# Exploring a nanobody interface, side chain by side chain

The target is the F420-non-reducing hydrogenase iron-sulfur subunit D domain-containing protein from Thermodesulfobacterium.

Target sequence: MKGKTLMFVCRELGSEEEMKDREDIVLKTLDCAGDLTVFEVLKALEEGFQQVFVVGCKKGTCKSRIGNLRAEKRMATVRRYLGKWAEGYRLEMVYLNKEKGQTLLDQILKA

Starting nanobody, numbered sequentially rather than by an antibody scheme: DVQLQASGGGSVQAGGSLRLSCVASQNISRFLFLGWYRQVPGSQRERVALIVNDYTEYAGSVEGRFTISRDNAKNSIYLQMNNLKPEDSAVYYCRASSLNAYWGQGTQVTVSS

This is the structural model for those sequences.
Amino acid sequence: MKGKTLMFVCRELGSEEEMKDREDIVLKTLDCAGDLTVFEVLKALEEGFQQVFVVGCKKGTCKSRIGNLRAEKRMATVRRYLGKWAEGYRLEMVYLNKEKGQTLLDQILKA
Amino acid sequence: DVQLQASGGGSVQAGGSLRLSCVASQNISRFLFLGWYRQVPGSQRERVALIVNDYTEYAGSVEGRFTISRDNAKNSIYLQMNNLKPEDSAVYYCRASSLNAYWGQGTQVTVSS
């Protein structure tokens, strides 16, 4: 991935240590994907991040059963605010299980 | 390349008003983000007001007192500052961005108690 990338990651899935050596990737931990706000995403885009990933837990592995749905709605709101400008950004929802041996980076690159 | 020219700063008594202007060298409709920031010496630059496409956002400390606006025909961004307080004293910078960011040179606002 080229350009600046911000990852909002559910605390259940991983930690900032996975990205310590990457200057092109910034990771921010959320207690739940449902805690993501529209303004946090817009702030990141204004700061120069071209790609924003929201990484949530798959069904049954997250504290909030509706957190992923809230995050999806907020990302859709961001895309609506951006309008035609959305084409210049990559805004993705990614859903992962908490599994041993699986890196967060590997899952995101498949997306 | 885009150049931004900020103006309208000055000295004013607490409770007063100022209107900042920022004129762009290119059509401002090409920018997704238009905003005003401020900085006091020794501190990080803080966002005061932002236009994202057609939506606006303000820092909590200025909400209700400051209004950001734009005039695409004049390639200008404005900040109307009412009920000014001494803590509003700072250098104010306009900013326009999409993927790349462009900054104005700054205009000083000084509010006396």

All structures here are computer models, and every effect on binding is predicted from them rather than measured.

## 1. Phe33Arg + Glu57Tyr

Problem: The binder's Phe33, in CDR1, rests against target Leu45 and Glu46, while its Glu57, in CDR2, meets target Phe39. What does Phe33Arg + Glu57Tyr do?

Solution: The pair is predicted to be severely damaging, and the binder cannot be placed reliably. Arginine could in principle pair with Glu46, but it may be a poor partner for the nonpolar Leu45. This variant alone cannot apportion blame. The starting design remains the template, the best design so far on which each variant is built.

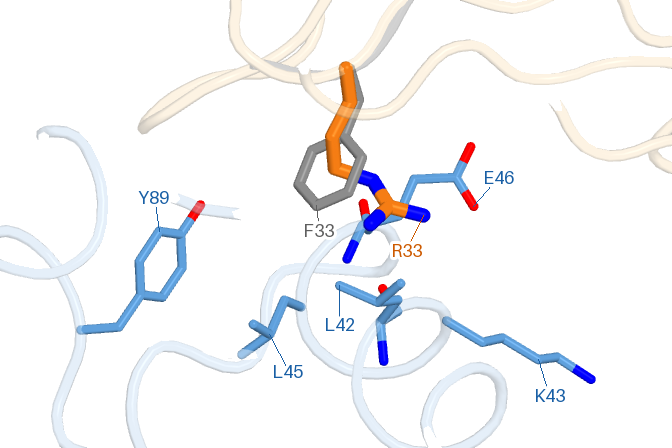
Phe33Arg laid onto the template's pose near target Leu45 and Glu46, with the old side chain gray, the new one orange and target residues blue. In every panel, a dashed line is a polar contact in that particular model; the text counts only contacts that most of the models share.

## 2. Ser29Leu + Tyr55Phe

Problem: Ser29 in CDR1 grazes target Trp85, and Tyr55 in CDR2 lies against target Tyr81. How does the more hydrophobic Ser29Leu + Tyr55Phe fare?

Solution: It comes out level in the prediction and is not kept. Leu29 finds no lasting contact, while Phe55 touches target Tyr81 and Arg80. The tyrosine hydroxyl at 55 appears dispensable.

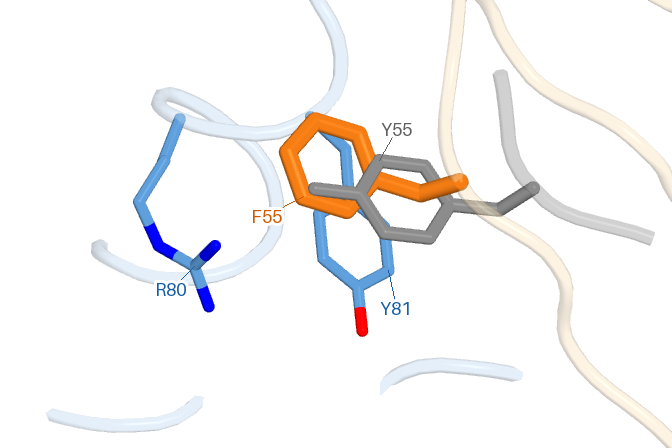
Tyr55Phe beside target Arg80 and Tyr81.

## 3. Phe31Leu + Phe33Lys

Problem: In CDR1, Phe31 skims target Trp85, and Phe33 covers target Leu45 and Glu46. What happens when Phe31Leu + Phe33Lys replaces both rings?

Solution: The predicted effect is strongly negative, with no dependable binding geometry. As in variant 1, a flexible, charged chain takes the place of Phe33. That makes Lys33 the likelier cause, though Leu31 may contribute.

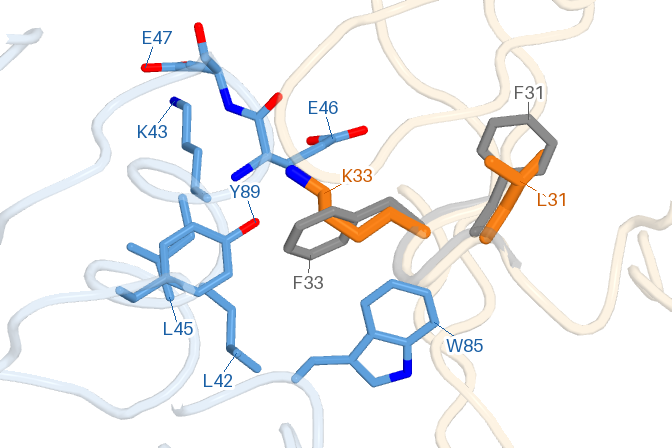
Phe31Leu + Phe33Lys overlaid on the template's pose, near target Leu45, Glu46 and Trp85.

## 4. Ser29Gly

Problem: Binder Ser29 has only a glancing contact with target Trp85. Does removing its side chain with Ser29Gly matter?

Solution: The replacement is predicted to be tolerated, without a gain that would change the template. Gly29 still brushes Trp85, suggesting that the serine side chain contributes little.

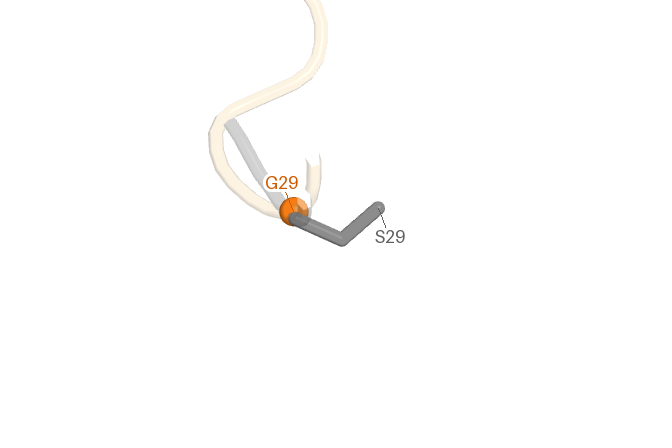
Ser29Gly, with no target residue near enough to be drawn.

## 5. Leu32Val + Phe33Ile

Problem: Binder Leu32 nestles among target Leu82, Trp85 and Tyr89, next to where Phe33 meets target Leu45 and Glu46. What is the effect of Leu32Val + Phe33Ile?

Solution: It is expected to hurt badly, and no convincing complex emerges. Both new residues are hydrophobic, but they are smaller and branch close to the backbone. Reach and shape probably matter here, although the two effects cannot be separated.

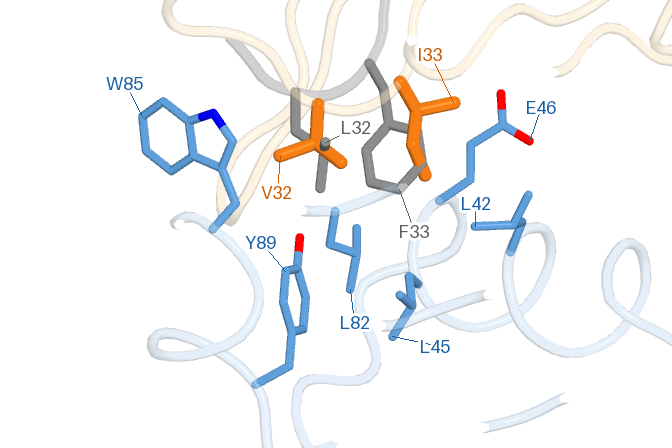
Leu32Val + Phe33Ile with target Leu45, Glu46, Leu82, Trp85 and Tyr89.

## 6. Ser29Pro + Leu99Asn

Problem: Binder Ser29 lies just within reach of target Trp85, and Leu99 in CDR3 leans on target Gln50. Where does Ser29Pro + Leu99Asn land?

Solution: The predicted effect is neutral, so the template stands. Neither new residue holds a consistent contact, which implies that the interface can do without both original ones.

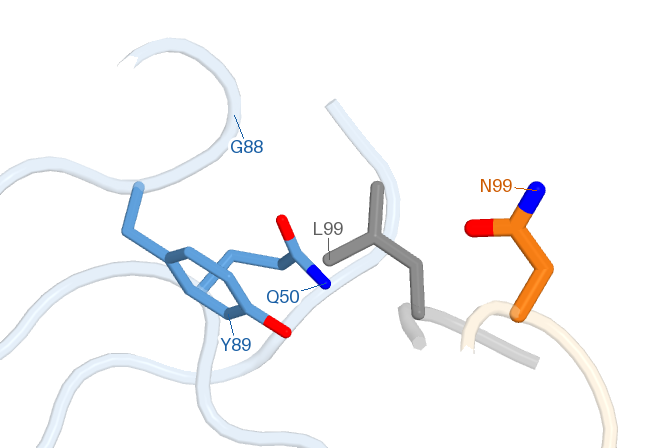
Leu99Asn near target Gln50, Gly88 and Tyr89.

## 7. Arg30Leu + Tyr55Met

Problem: Arg30 in CDR1 lightly touches target Trp85, while binder Tyr55 sits against target Tyr81. What follows from Arg30Leu + Tyr55Met?

Solution: The pair is expected to make little difference and is set aside. Leu30 remains marginal, and Met55 keeps the Tyr81 contact. A long nonpolar chain can apparently stand in for the ring at 55.

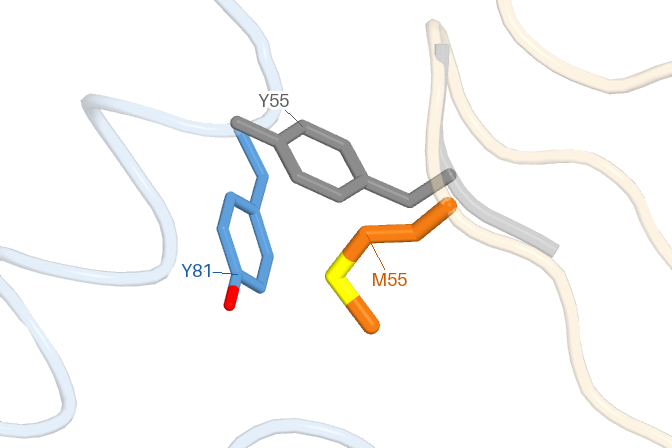
Tyr55Met next to target Tyr81.

## 8. Phe33Tyr

Problem: Phe33Tyr adds a hydroxyl to the binder ring that faces target Leu45 and Glu46. How does the interface respond?

Solution: The variant comes out behind in the prediction, and its placement becomes uncertain. The hydroxyl may lack room, or may be shielded from water without finding a hydrogen-bond partner.

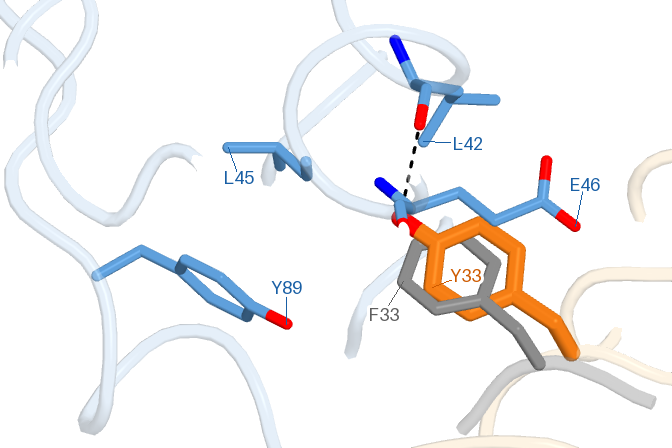
Phe33Tyr among target Leu42, Leu45, Glu46 and Tyr89.

## 9. Phe33Gly

Problem: Phe33Gly removes the binder side chain that contacts target Leu45 and Glu46. What is the result?

Solution: This single replacement is predicted to be highly damaging, leaving no trustworthy model of the complex. Glycine probably opens a gap against the target helix and may loosen CDR1. The loss exceeds that with tyrosine, which retains the ring.

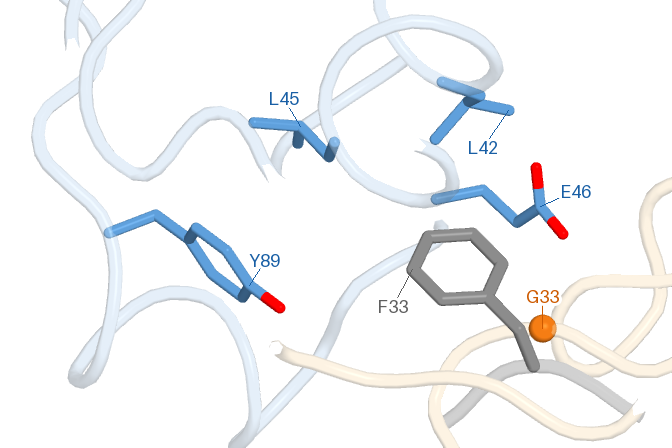
Phe33Gly with target Leu42, Leu45, Glu46 and Tyr89.

## 10. Asn53Trp + Glu57Tyr

Problem: In CDR2, Asn53 hydrogen-bonds to the backbone of target Tyr81, and Glu57 touches target Phe39. What do the aromatic replacements Asn53Trp + Glu57Tyr bring?

Solution: They are predicted to be tolerated, but are not carried forward. Both contacts persist. Elsewhere, binder Arg47 gains a salt bridge to target Glu47, and binder Tyr55 reaches target Phe39 and Leu42, without a net benefit. Tolerance of Tyr57 here points to Arg33 as the trouble in variant 1.

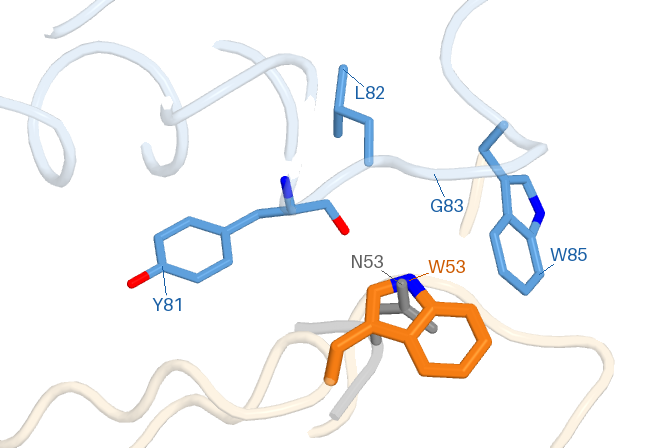
Asn53Trp beside target Tyr81, Leu82, Gly83 and Trp85.

## 11. Leu50Ala + Tyr55Ala

Problem: The CDR2 residues Leu50 and Tyr55 press against target Glu46 and Tyr81, respectively. What comes of trimming them with Leu50Ala + Tyr55Ala?

Solution: The variant falls far behind in the prediction, with no well-defined docking. Alanine is probably too short to supply the same packing. Phenylalanine and methionine were tolerated at 55, so bulk may count there, but the loss could equally arise at 50.

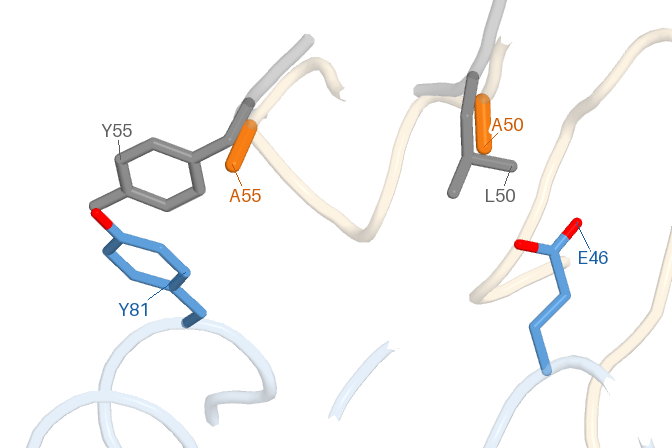
Leu50Ala + Tyr55Ala with target Glu46 and Tyr81.

## 12. Arg30Lys

Problem: Binder Arg30 makes only faint contact with target Trp85. Does Arg30Lys, which keeps the positive charge, change anything?

Solution: The prediction hardly moves, and the template keeps arginine. Lys30 grazes the same tryptophan. Since leucine was also tolerated, this position seems to need no particular charge.

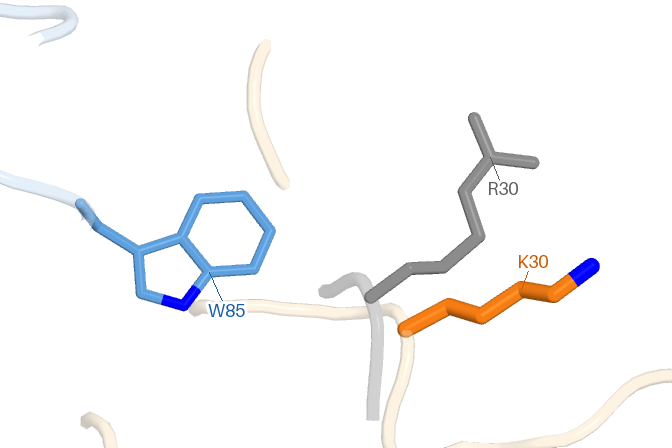
Arg30Lys near target Trp85.

## 13. Phe33Trp + Arg95Tyr

Problem: Binder Phe33 contacts target Leu45 and Glu46. Arg95 in CDR3 lies along that same glutamate, forming a salt bridge with it and a hydrogen bond to its backbone. How does Phe33Trp + Arg95Tyr compare?

Solution: The pair is expected to hurt, and the binder's position is left unresolved. Tyrosine cannot reproduce the salt bridge, and tryptophan may be too large for the space at 33. Either could account for the loss.

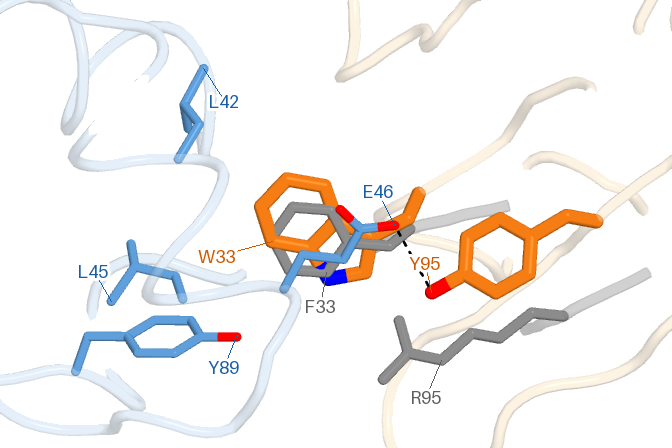
Phe33Trp + Arg95Tyr with target Leu42, Leu45, Glu46 and Tyr89.

## 14. Phe33Asn

Problem: Phe33Asn puts a small polar amide where the binder's ring meets target Leu45 and Glu46. What does that exchange do?

Solution: Its predicted effect is large and negative, and no reliable arrangement is found. Any hydrogen bond that asparagine might offer seems unable to make up for the lost nonpolar surface.

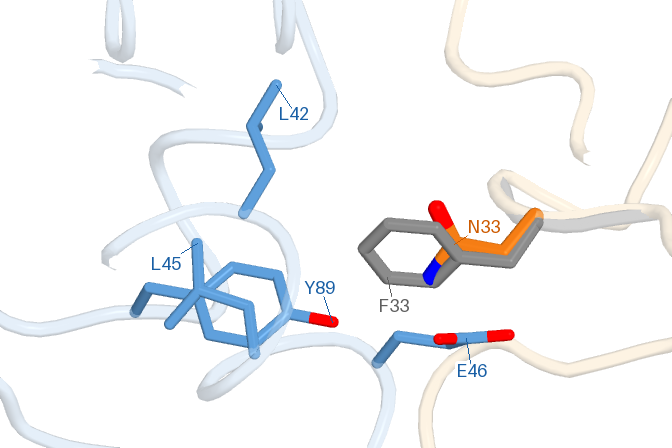
Phe33Asn superimposed on the template's pose, near target Leu42, Leu45, Glu46 and Tyr89.

## 15. Phe33Asn + Leu99Ile

Problem: In the template, Phe33 faces target Leu45 and Glu46, and Leu99 touches target Gln50. How does Phe33Asn + Leu99Ile turn out?

Solution: It is predicted to be damaging, though less so than Phe33Asn alone. Ile99 may soften the loss, but without a credible complex there are no contacts to explain how. The starting design is still the template.

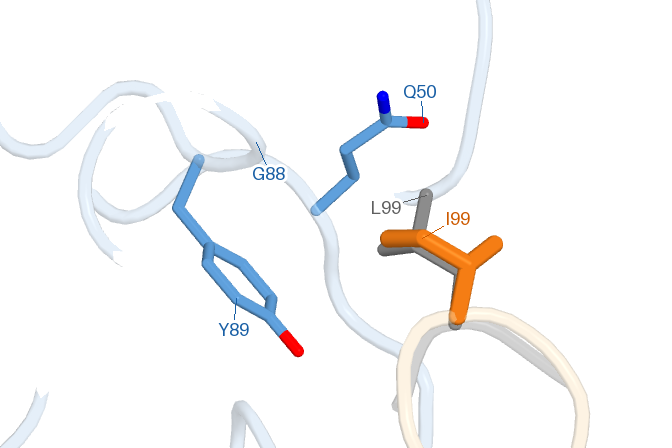
Leu99Ile laid onto the template's pose beside target Gln50, Gly88 and Tyr89.

## 16. Val52Ala

Problem: Val52 in CDR2 sits against target Leu42. What happens when Val52Ala shortens it?

Solution: The replacement is expected to help, and this variant becomes the template. Ala52 gives up Leu42 and only brushes target Tyr81. Meanwhile, binder Tyr55 gains target Phe39 and Leu42, and binder Arg47 forms a salt bridge with target Glu47.

A smaller residue may let its neighbours settle more comfortably against the helix. However, the same contacts appeared in variant 10 with no benefit, so they do not fully explain the gain.

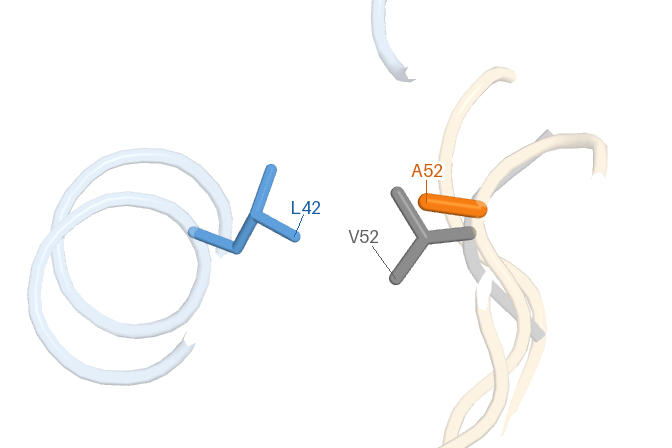
Val52Ala next to target Leu42.

## 17. Ser98Thr + Leu99Arg

Problem: In the Ala52 template, Ser98 of CDR3 only skims target Trp85 and Tyr89, while Leu99 rests on target Gln50. What does Ser98Thr + Leu99Arg do?

Solution: The pair comes out ahead in the prediction, and both replacements join the template. Thr98 settles against Trp85, plausibly through its extra methyl group, and Arg99 hydrogen-bonds to the backbone of target Gly88. This variant does not reveal which matters more.

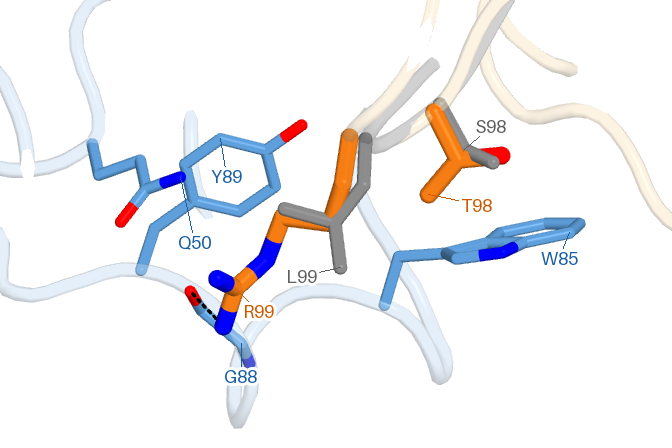
Ser98Thr + Leu99Arg with target Gln50, Trp85, Gly88 and Tyr89.

## 18. Ser29Asp + Arg99Leu

Problem: Binder Ser29 now grazes target Lys84 and Trp85, and Arg99 bonds to the backbone of target Gly88. How does Ser29Asp + Arg99Leu, which restores the original leucine, fare?

Solution: The predicted effect is negligible, so Ser29 and Arg99 stay. Asp29 remains peripheral despite the nearby lysine, and Leu99 contacts target Gln50 and Tyr89. The Gly88 bond looks replaceable. That hints at a role for Thr98 in the previous gain, though no variant isolates it.

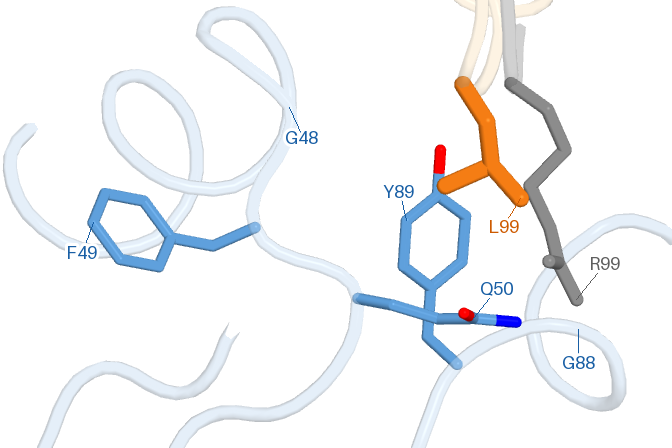
Arg99Leu near target Gln50, Gly88 and Tyr89.

## 19. Glu57Phe + Tyr58Ala

Problem: In CDR2, Glu57 lies against target Phe39, while Tyr58 has no consistent partner on the target. What is the effect of Glu57Phe + Tyr58Ala?

Solution: The pair is predicted to be advantageous and is kept. Phe57 maintains the Phe39 contact, Ala58 stays unengaged, and binder Asn53 loses a hydrogen bond to the backbone of target Leu82.

A nonpolar ring plausibly suits Phe39 better than a carboxylate does. Still, Tyr57 brought no gain alongside Trp53 in variant 10, so the hydroxyl or the surrounding residues may matter, and Ala58 could act indirectly.

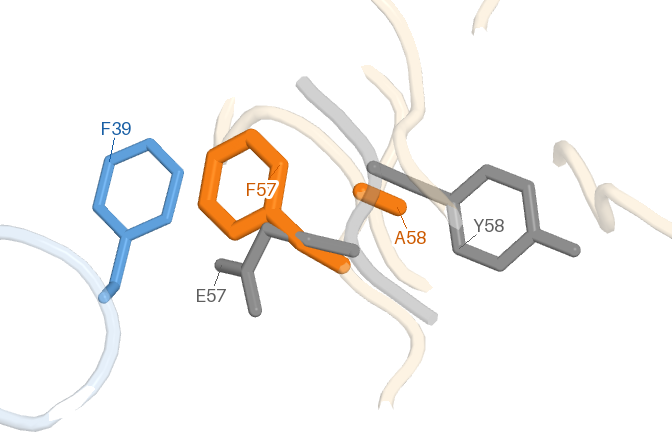
Glu57Phe + Tyr58Ala beside target Phe39.

## The resulting design

The best design overall carries Val52Ala + Glu57Phe + Tyr58Ala + Ser98Thr + Leu99Arg. It comes out far ahead of the start in the prediction, with moderate confidence in its modelled interface.

Final sequence: DVQLQASGGGSVQAGGSLRLSCVASQNISRFLFLGWYRQVPGSQRERVALIANDYTFAAGSVEGRFTISRDNAKNSIYLQMNNLKPEDSAVYYCRASTRNAYWGQGTQVTVSS

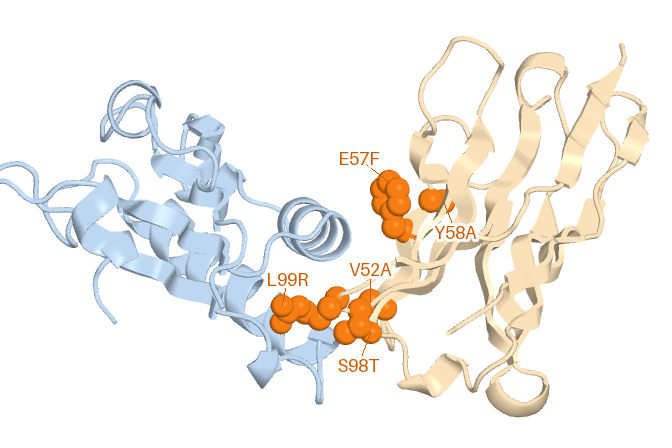
The whole final complex, with the target pale blue, the binder pale orange and side chains that differ from the start as orange spheres.

## What this target wants from a binder

Most clearly, the predictions favor phenylalanine at binder position 33, against target Leu45 and Glu46. Every variant that changes it falls behind, even with tyrosine. Target Glu46 also receives salt bridges from binder Arg47 and Arg95, a hydrogen bond from Tyr37 and packing from Leu50. Nearby, binder Leu32 meets the hydrophobic patch of target Leu82, Trp85 and Tyr89. These partners look worth preserving, although none was replaced on its own.

In CDR2, the favored pattern is a small residue at 52 and a sizeable, largely nonpolar one at 55, where tyrosine spans target Phe39, Leu42 and Tyr81. Phenylalanine at 57, facing Phe39, is favored together with alanine at 58. In CDR3, threonine at 98 against target Trp85 does well with either arginine or leucine at 99.

The predictions offer little reward for varying binder positions 29 and 30. They argue against any of the tested alternatives to Phe33, and against cutting both Leu50 and Tyr55 down to alanine.